User: How can a small helical binder grip a surface that mixes acidic, basic and aromatic side chains? The target is 2-amino-4-hydroxy-6-hydroxymethyldihydropteridine diphosphokinase, and the minibinder has 63 residues.

Target sequence: MEPKVVEAYVGLGSNFGDRESFLQQAVSKLDSHPHISVIASSSIFETEPVGYLDQDSFLNMVIQMDTSLEPEPLLDTLLAIEKELGRTREIRWGPRTIDLDLLLYGRESINTPTLTVPHPRMTERAFVMVPLVELVHRSQDALFASLTEQLEKLEGKEGVTLWKKTQLLKESGLFAN

Starting binder: MKLTKKEKRRLLNRLERMVDRAEKQLRRMLAEGASEEEYEEAKARLYAAVEAAEKRVQRLISQ

Here is the predicted structure of the unmutated complex.
């Protein structure tokens, strides 16, 4: 009996400490999971801070992965990684050092109290859409073409700028073989 | 007060970030077993902050 493998997309964000290092550690922890295989990653992007009030800007990226986990066990895995990497001393329920968000899980629509897929309002969030579309803009898939079109019209995208170019997307050329 | 294109872009991105983080916090609280009292208090506080921010941004953009 073969487990079903689903193509999923996960958004990663960090605005504390060595932000790039936290992103890399999260990707590594995901890829080491026995039921997850990281297939591609976007470049890392930075969202402009607002004046002097915002000391640390966010770094965001998106990964494409294959998984045999059902959505809720996958969410549990994402939250566990956030907890392992989180070292905040301030607020029990506040922001963590790394955010992992399930953006897409195959073509499923999920709406439970703990999980909404596609990720809520993602098409309105430049810091999600810029890295996601970088991964998928060459796809013939109708959803991905629609996302690419929506990014072109999205206000705010110019405030999300390249921080570090991905080597996985460019070097490997792995866009599903 | 008139906003530059850059200032408008930054305000919109900040607002969306604020909403995203509020939603994430509330969902994390549900998934990780926060009490009903903790959840309702956070929900009220976060939604009030989001609403205030949305009103401020709307005023700035339409002036």
């Amino acid at each position: 009996m073969e487990p079903k493998v689903v193509e999923a997309y996960v958004g990663l964000g960090s605005n504390f400490g060595d932000r790039e290092s936290f992103l890399q550690q999260a990707v590594s922890k995901l890829d080491s999971h026995p039921h997850i295989s990281v297939i591609a990653s976007s470049s890392i992007f930075e969202t402009e801070p607002v004046g002097y009030l915002d000391q640390d800007s966010f770094l965001n990226m998106v990964i494409q992965m294959d998984t045999s986990l059902e959505p809720e066990p996958l969410l549990d895995t994402l939250l566990a990684i956030e907890k392992e990497l989180g070292r905040t001393r301030e607020i029990r329920w506040g922001p963590r050092t790394i955010d992992l968000d399930l953006l897409l899980y195959g073509r499923e629509s999920i709406n439970t109290p703990t999980l909404t897929v596609p990720h809520p309002r993602m098409t309105e969030r430049a810091f999600v859409m810029v890295p996601l579309v970088e991964l998928v803009h060459r796809s013939q898939d109708a959803l991905f073409a629609s996302l690419t079109e929506q990014l072109e019209k999205l206000e705010g995208k110019e405030g999300v700028t390249l921080w570090k170019k991905t080597q996985l997307l460019k070097e490997s050329g792995l866009f599903a073989n | 007060m008139k906003l530059t294109k850059k200032e408008k872009r930054r305000l919109l991105n900040r607002l969306e970030r604020m909403v995203d983080r509020a939603e994430k916090q509330l969902r994390r609280m549900l998934a990780e077993g926060a009490s009903e009292e903790e959840y309702e208090e956070a929900k009220a506080r976060l939604y009030a902050a989001v609403e205030a921010a949305e009103k401020r941004v709307q005023r700035l953009i339409s002036q």

Reply: Burying a charge costs hydration, so it generally needs a partner, while nonpolar groups need a close fit. The binder faces this problem mainly with its first helix. All structures and binding effects here are computed, and none has been tested experimentally.

User: Should I expect R14Q, R17H and R27I together to boost binding?

Reply: Yes, a boost is predicted, making this variant the current lead. Binder Gln14 adds a backbone hydrogen bond to target Val50 and packs on Pro49. His17 keeps the target's Thr47, Phe58 and Phe127 but loses Asn60, while Ile27 stays on target Thr114 without arginine's bond to Thr116. No mutation can be credited alone.

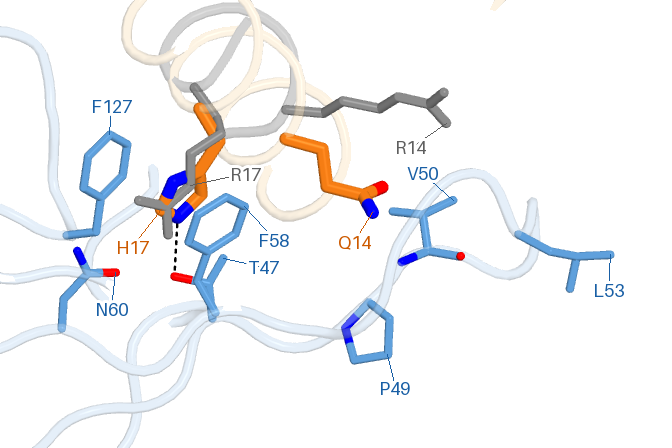
R17H and R14Q near target Thr47, Val50 and Phe58, with old side chains gray, new ones orange and target residues blue. Dashes in these pictures mark polar contacts in a single prediction; the text goes by what most predictions agree on, which may be fewer bonds.

User: What's the binding outcome of N13G with E16L?

Reply: A predicted reduction. Binder Asn13 packs on target Thr47 and hydrogen-bonds to the Gly156 backbone; glycine does neither. Leu16 still touches target Arg125 but forfeits glutamate's salt bridges to it and Arg121.

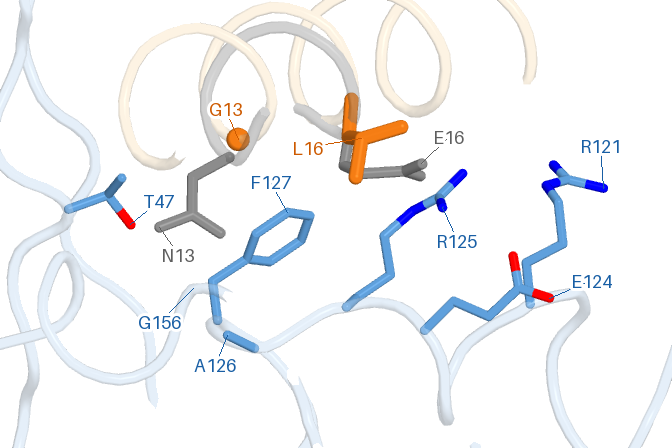
E16L and N13G near target Thr47, Arg121 and Arg125.

User: Choose one label for R9T with R21Y: beneficial, detrimental or neutral.

Reply: Strongly detrimental, by prediction, with no reliable binding arrangement. In the current lead, binder Arg9 pairs with target Glu158, and Arg21 with target Asp99. Neither replacement offers a positive charge.

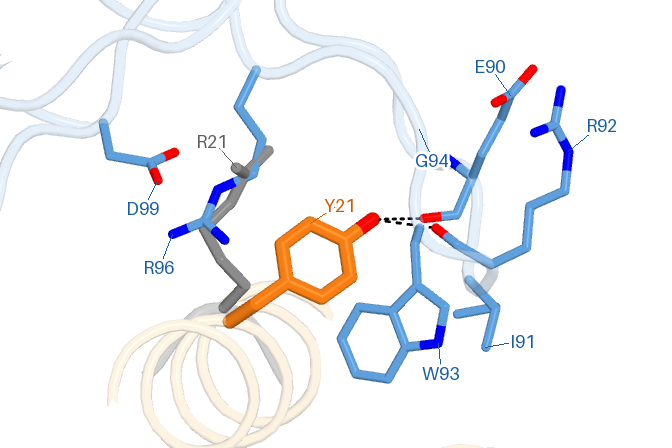
R21Y near target Trp93, Arg96 and Asp99.

User: Does K24M weaken or strengthen the association?

Reply: It weakens it sharply in the model, leaving the binder's placement uncertain. Binder Lys24 bridges target Glu82 and Asp101 and hydrogen-bonds to the Leu100 backbone. Methionine has similar reach but no charged tip, which probably explains the loss.

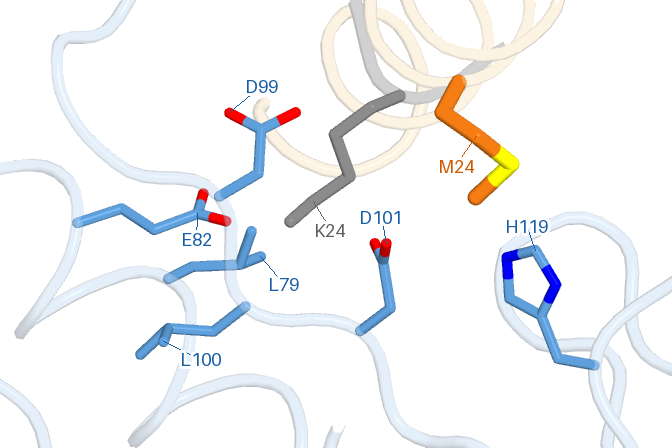
K24M near target Glu82, Leu100 and Asp101.

User: Where does the E7D, I27T, M29F variant stand against the current lead?

Reply: Far behind in predicted binding. Binder Asp7 gains packing on target Val50, and Thr27 stays on Thr114, but Phe29 loses methionine's hold on target Trp93. That loss may contribute, though it isn't isolated.

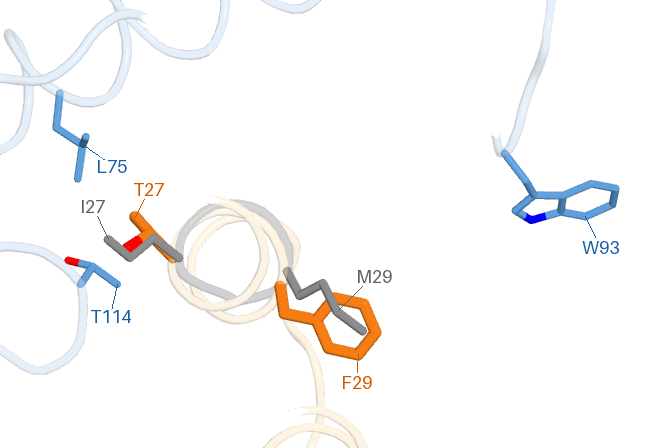
I27T and M29F near target Trp93 and Thr114.

User: Should I expect M29I, E32Q and E38R to improve binding?

Reply: No, expect a steep decline, with no dependable model of the complex. Binder Met29 and Glu32 normally flank target Trp93, while Glu32 and Glu38 pair with target Arg96 and Arg92. Neutralizing one acid and reversing the other's charge would remove both pairings.

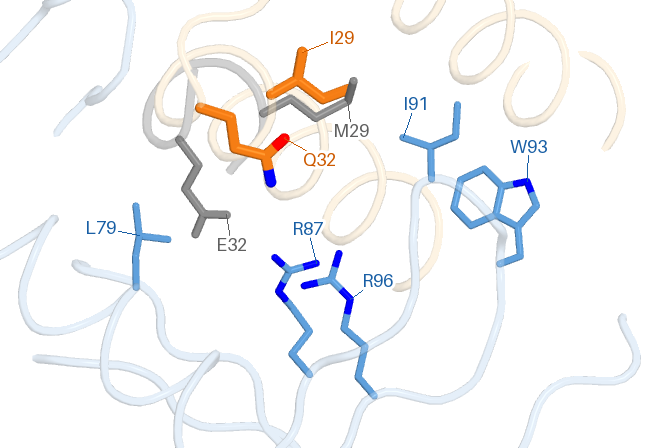
E32Q and M29I near target Trp93 and Arg96.

User: What comes of M29F, L30F and E32P?

Reply: A large predicted reduction, and the binder sits differently. Its residue 29 leaves target Trp93 for the Arg125 and Phe127 area, residue 30 leaves Pro113 and Thr114, and residue 32 loses Arg96. Proline may also disrupt the helix.

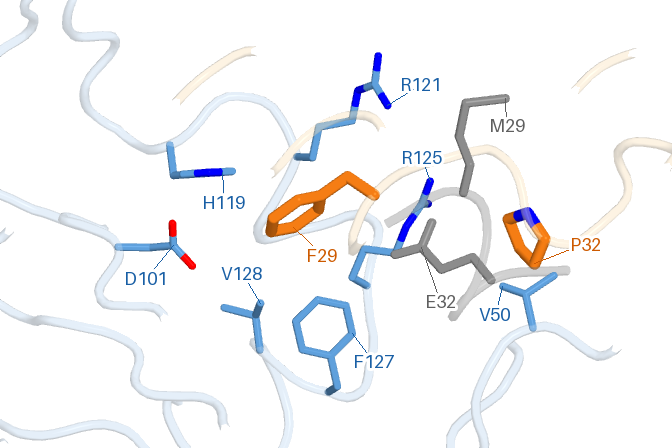
M29F and E32P near target His119, Arg125 and Phe127, with the two designs superimposed.

User: Which label fits R10Q, K24A and R56I?

Reply: Detrimental, the model suggests. Binder Gln10 loses arginine's salt bridge to target Glu48, and Ala24 cannot reach Glu82 or Asp101. Ile56 gains packing on target Leu53. The contacts don't explain why this setback is milder than K24M alone.

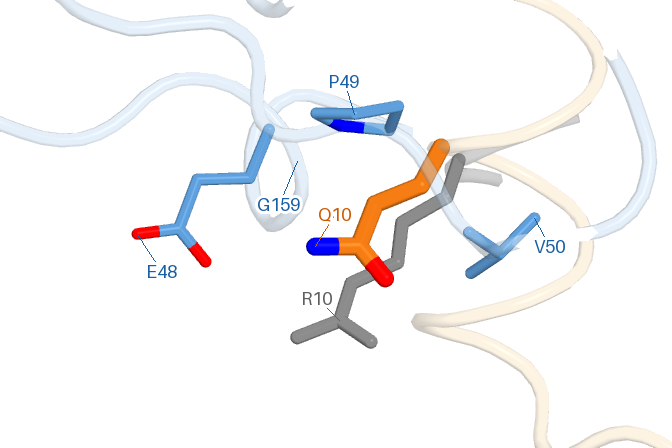
R10Q near target Glu48 and Val50.

User: Do L30D and E38Q weaken or strengthen the association?

Reply: They are predicted to weaken it. Binder Leu30 rests on target Pro113 and Thr114, whereas the strongly hydrated aspartate only grazes Thr114. Gln38 touches target Trp93 but gives up the Arg92 salt bridge.

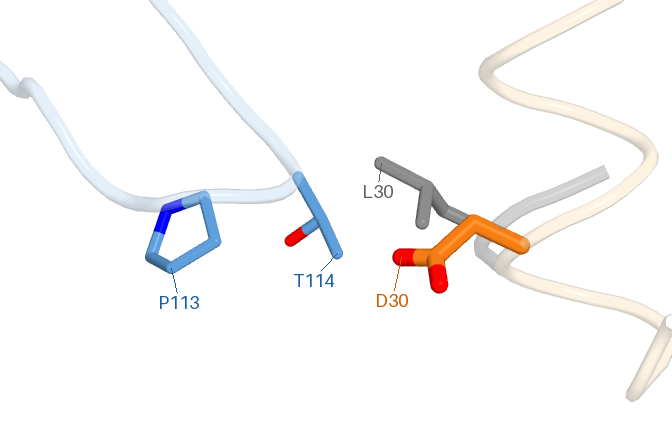
L30D near target Pro113 and Thr114.

User: Where do D20E, I27V and E32M leave the binder?

Reply: Far behind the current lead in the predictions, without a trustworthy placement. Binder Asp20 pairs with target Arg125 but lies near Asp99 and Asp101, and glutamate retains that potential repulsion. Val27 offers target Thr114 less surface, and Met32 cannot form the Arg96 salt bridge.

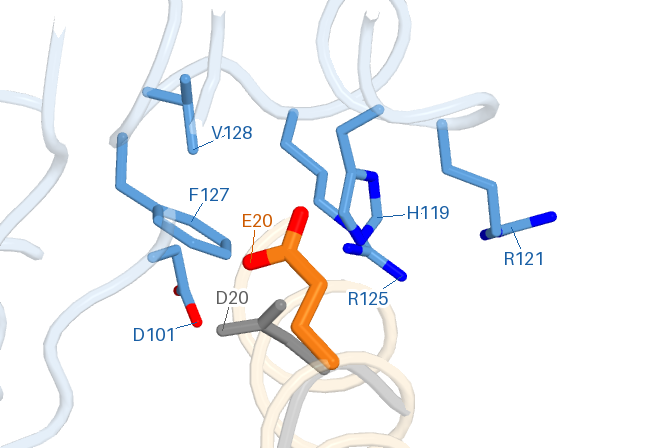
D20E near target Asp101 and Arg125, with the two designs superimposed.

User: Is M29Y likely to boost binding?

Reply: No, expect a decline. Binder Tyr29 packs on target Trp93 just as methionine does, so the contacts say little about why. A flexible chain may fit that indole better than a rigid ring.

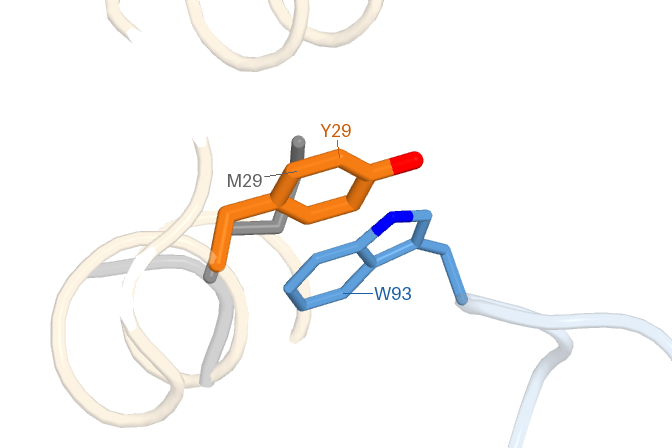
M29Y beside target Trp93.

User: What's the outcome of R21N with R56A?

Reply: A large predicted reduction, with no convincing bound arrangement. Binder Arg21 pairs with target Asp99, packs on Phe58 and hydrogen-bonds to Asn15 and the Arg96 backbone. Arg56 merely brushes target Tyr52, so the short, neutral Asn21 is the likelier cause.

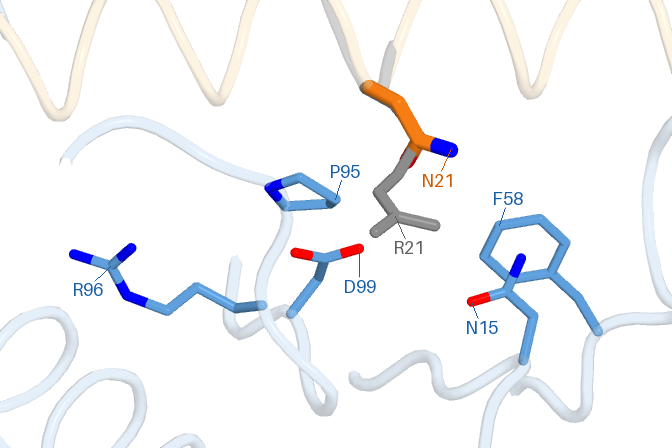
R21N near target Asn15, Phe58 and Asp99.

User: Is D20M beneficial, detrimental or neutral?

Reply: Beneficial, by prediction, and it becomes the current lead. Binder Met20 gives up the salt bridge to target Arg125 but packs on Asp101, Arg125, Phe127 and Val128. Removing a negative charge near target Asp99 and Asp101 plausibly outweighs the lost pairing.

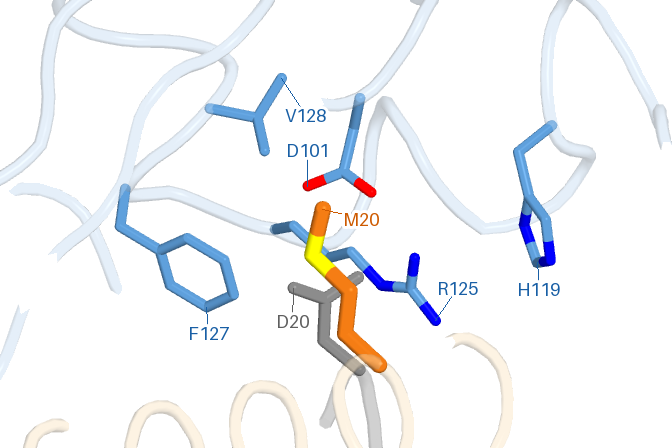
D20M near target Asp101, Phe127 and Val128.

User: Do M29S and A31G weaken or strengthen binding?

Reply: They weaken it greatly in the model, and the binder finds no reliable position. Serine offers target Trp93 much less surface than binder Met29. Ala31 only skims target Leu79 and Thr114, but glycine could loosen the helix.

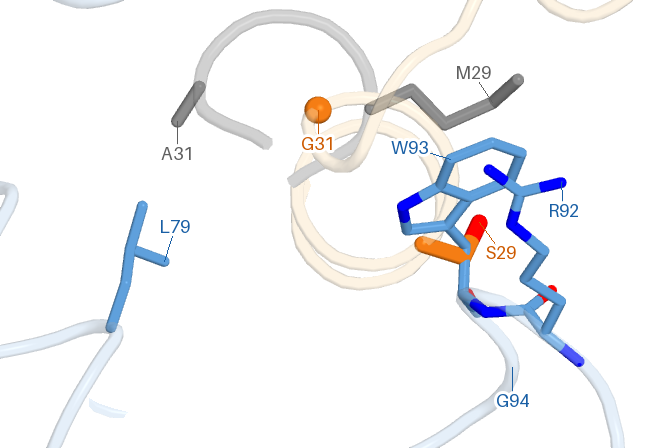
A31G and M29S near target Leu79 and Trp93, with the two designs superimposed.

User: Where does M1L with M20K stand?

Reply: Level with the current lead in predicted binding, so neither mutation is kept. Binder Leu1 largely loses target Tyr52. Lys20 still packs on target Arg125 and Phe127 and pairs with Asp99 and Asp101, consistent with this spot favoring a long, nonacidic side chain.

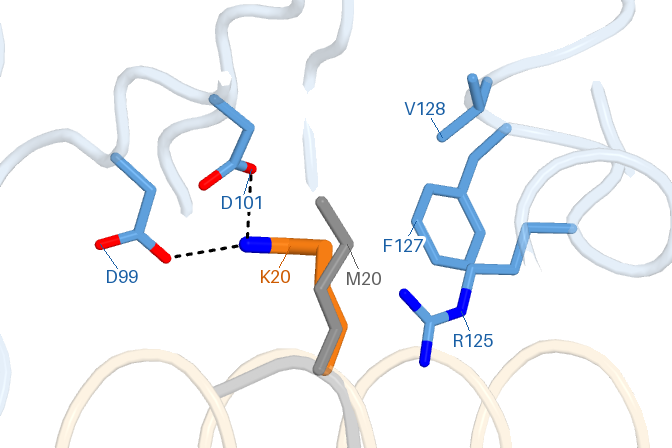
M20K near target Asp99, Asp101 and Phe127.

User: Should I expect a boost from H17W and V19E?

Reply: No, expect little change, and the current lead stays. Binder Trp17 keeps target Phe58 and Phe127 while trading Thr47 for Gly13 and Asn15. Glu19 gains a salt bridge to target Arg121, but binder Met20 and Arg21 lose some packing, perhaps offsetting it.

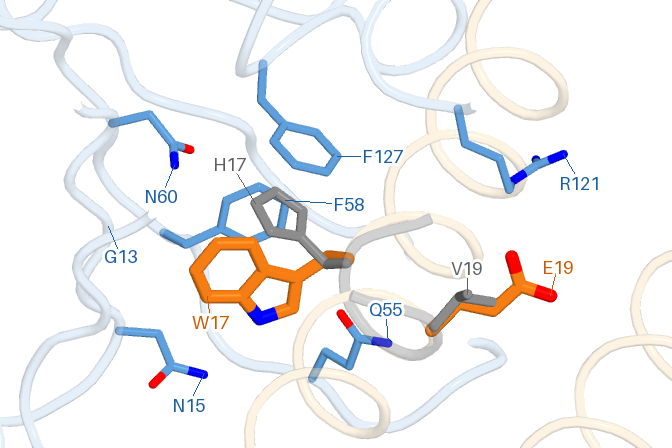
H17W and V19E near target Phe58, Arg121 and Phe127.

User: What results from R9G with A31V?

Reply: A predicted improvement, and both carry forward. Binder Val31 packs on target Leu79 and Thr114, which alanine hardly reaches. Gly9 surrenders arginine's bonds to target Glu155 and Glu158, but binder Lys5, Lys8 and Leu12 pick up contacts there. Either mutation could drive the gain.

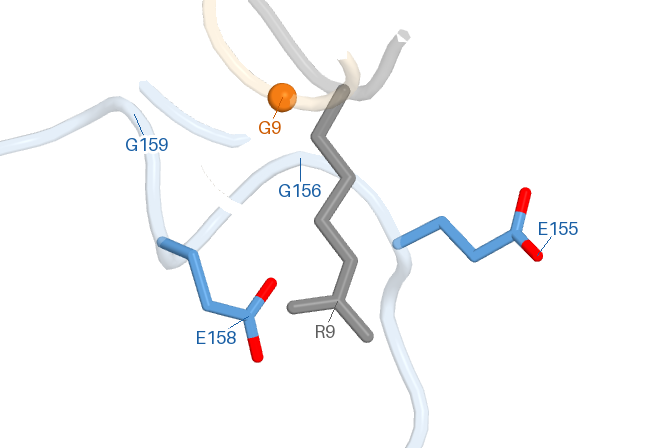
R9G near target Glu155 and Glu158.

User: How would you label L3W with R21Y?

Reply: Detrimental, as modeled. Binder Trp3 gains packing on target Val50 and Tyr52, but Tyr21 only leans on target Arg96, losing arginine's hydrogen bonds and Asp99 salt bridge. That network apparently matters more.

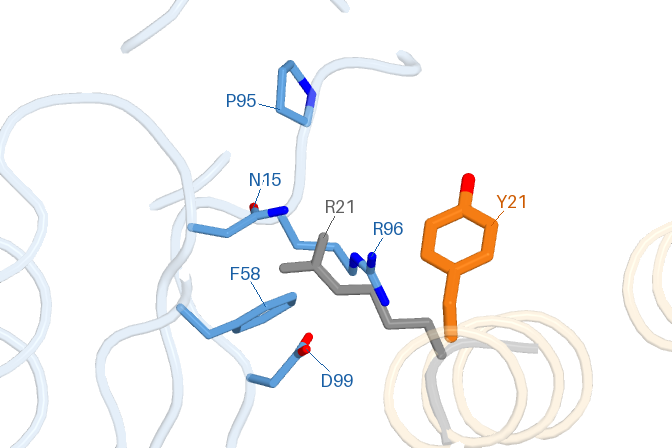
R21Y near target Asn15, Arg96 and Asp99.

User: Do N13Q and E16G weaken or strengthen the association?

Reply: They are predicted to strengthen it, and both are kept. Binder Gln13 retains asparagine's bond to the target's Gly156 backbone, adds backbone bonds to Ala126 and Phe127, and packs on Val160. Gly16 loses the salt bridges to target Arg121 and Arg125, along with a nearby like charge, Glu124. Glutamine's reach may explain the gain, but the two mutations aren't separated.

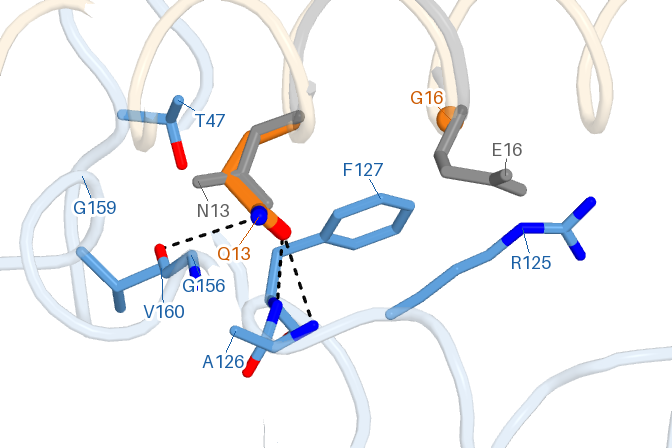
N13Q and E16G near target Ala126, Phe127 and Gly156.

User: Which design comes out best, and what does this target want?

Reply: That last variant, carrying R9G, N13Q, R14Q, E16G, R17H, D20M, R27I and A31V. Its modeled interface is confident, and its predicted binding is far better than the starting design's.

Final binder: MKLTKKEKGRLLQQLGHMVMRAEKQLIRMLVEGASEEEYEEAKARLYAAVEAAEKRVQRLISQ

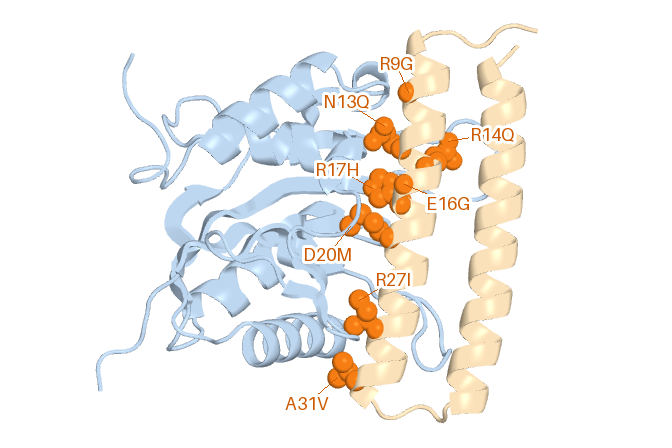
The whole final complex, with the target pale blue, the binder pale orange and side chains that differ from the start as orange spheres.

The predictions favor a first helix anchored by binder Lys24, against target Glu82 and Asp101, and binder Arg21, against target Asp99. Beside them, binder position 20 suits a long, nonacidic side chain such as methionine.

Toward the helix's start, they favor binder glutamines at 13 and 14 to bond with the target's backbone, and a ring at 17 against target Phe58 and Phe127. Toward its end, they favor binder Met29 on target Trp93 and aliphatic side chains at 27, 30 and 31 around target Thr114. Binder acids at 32 and 38 complement target Arg96 and Arg92. Most of these preferences come from combined mutations, with Met20, Lys24 and Met29 the best isolated.

The predictions argue against neutralizing binder positions 21 or 24, putting an acid at 20, or replacing Met29, and more tentatively against an acid at 30 or proline at 32. Not every salt bridge needs saving: those at binder positions 9, 16 and 20 all disappear in variants predicted to bind better.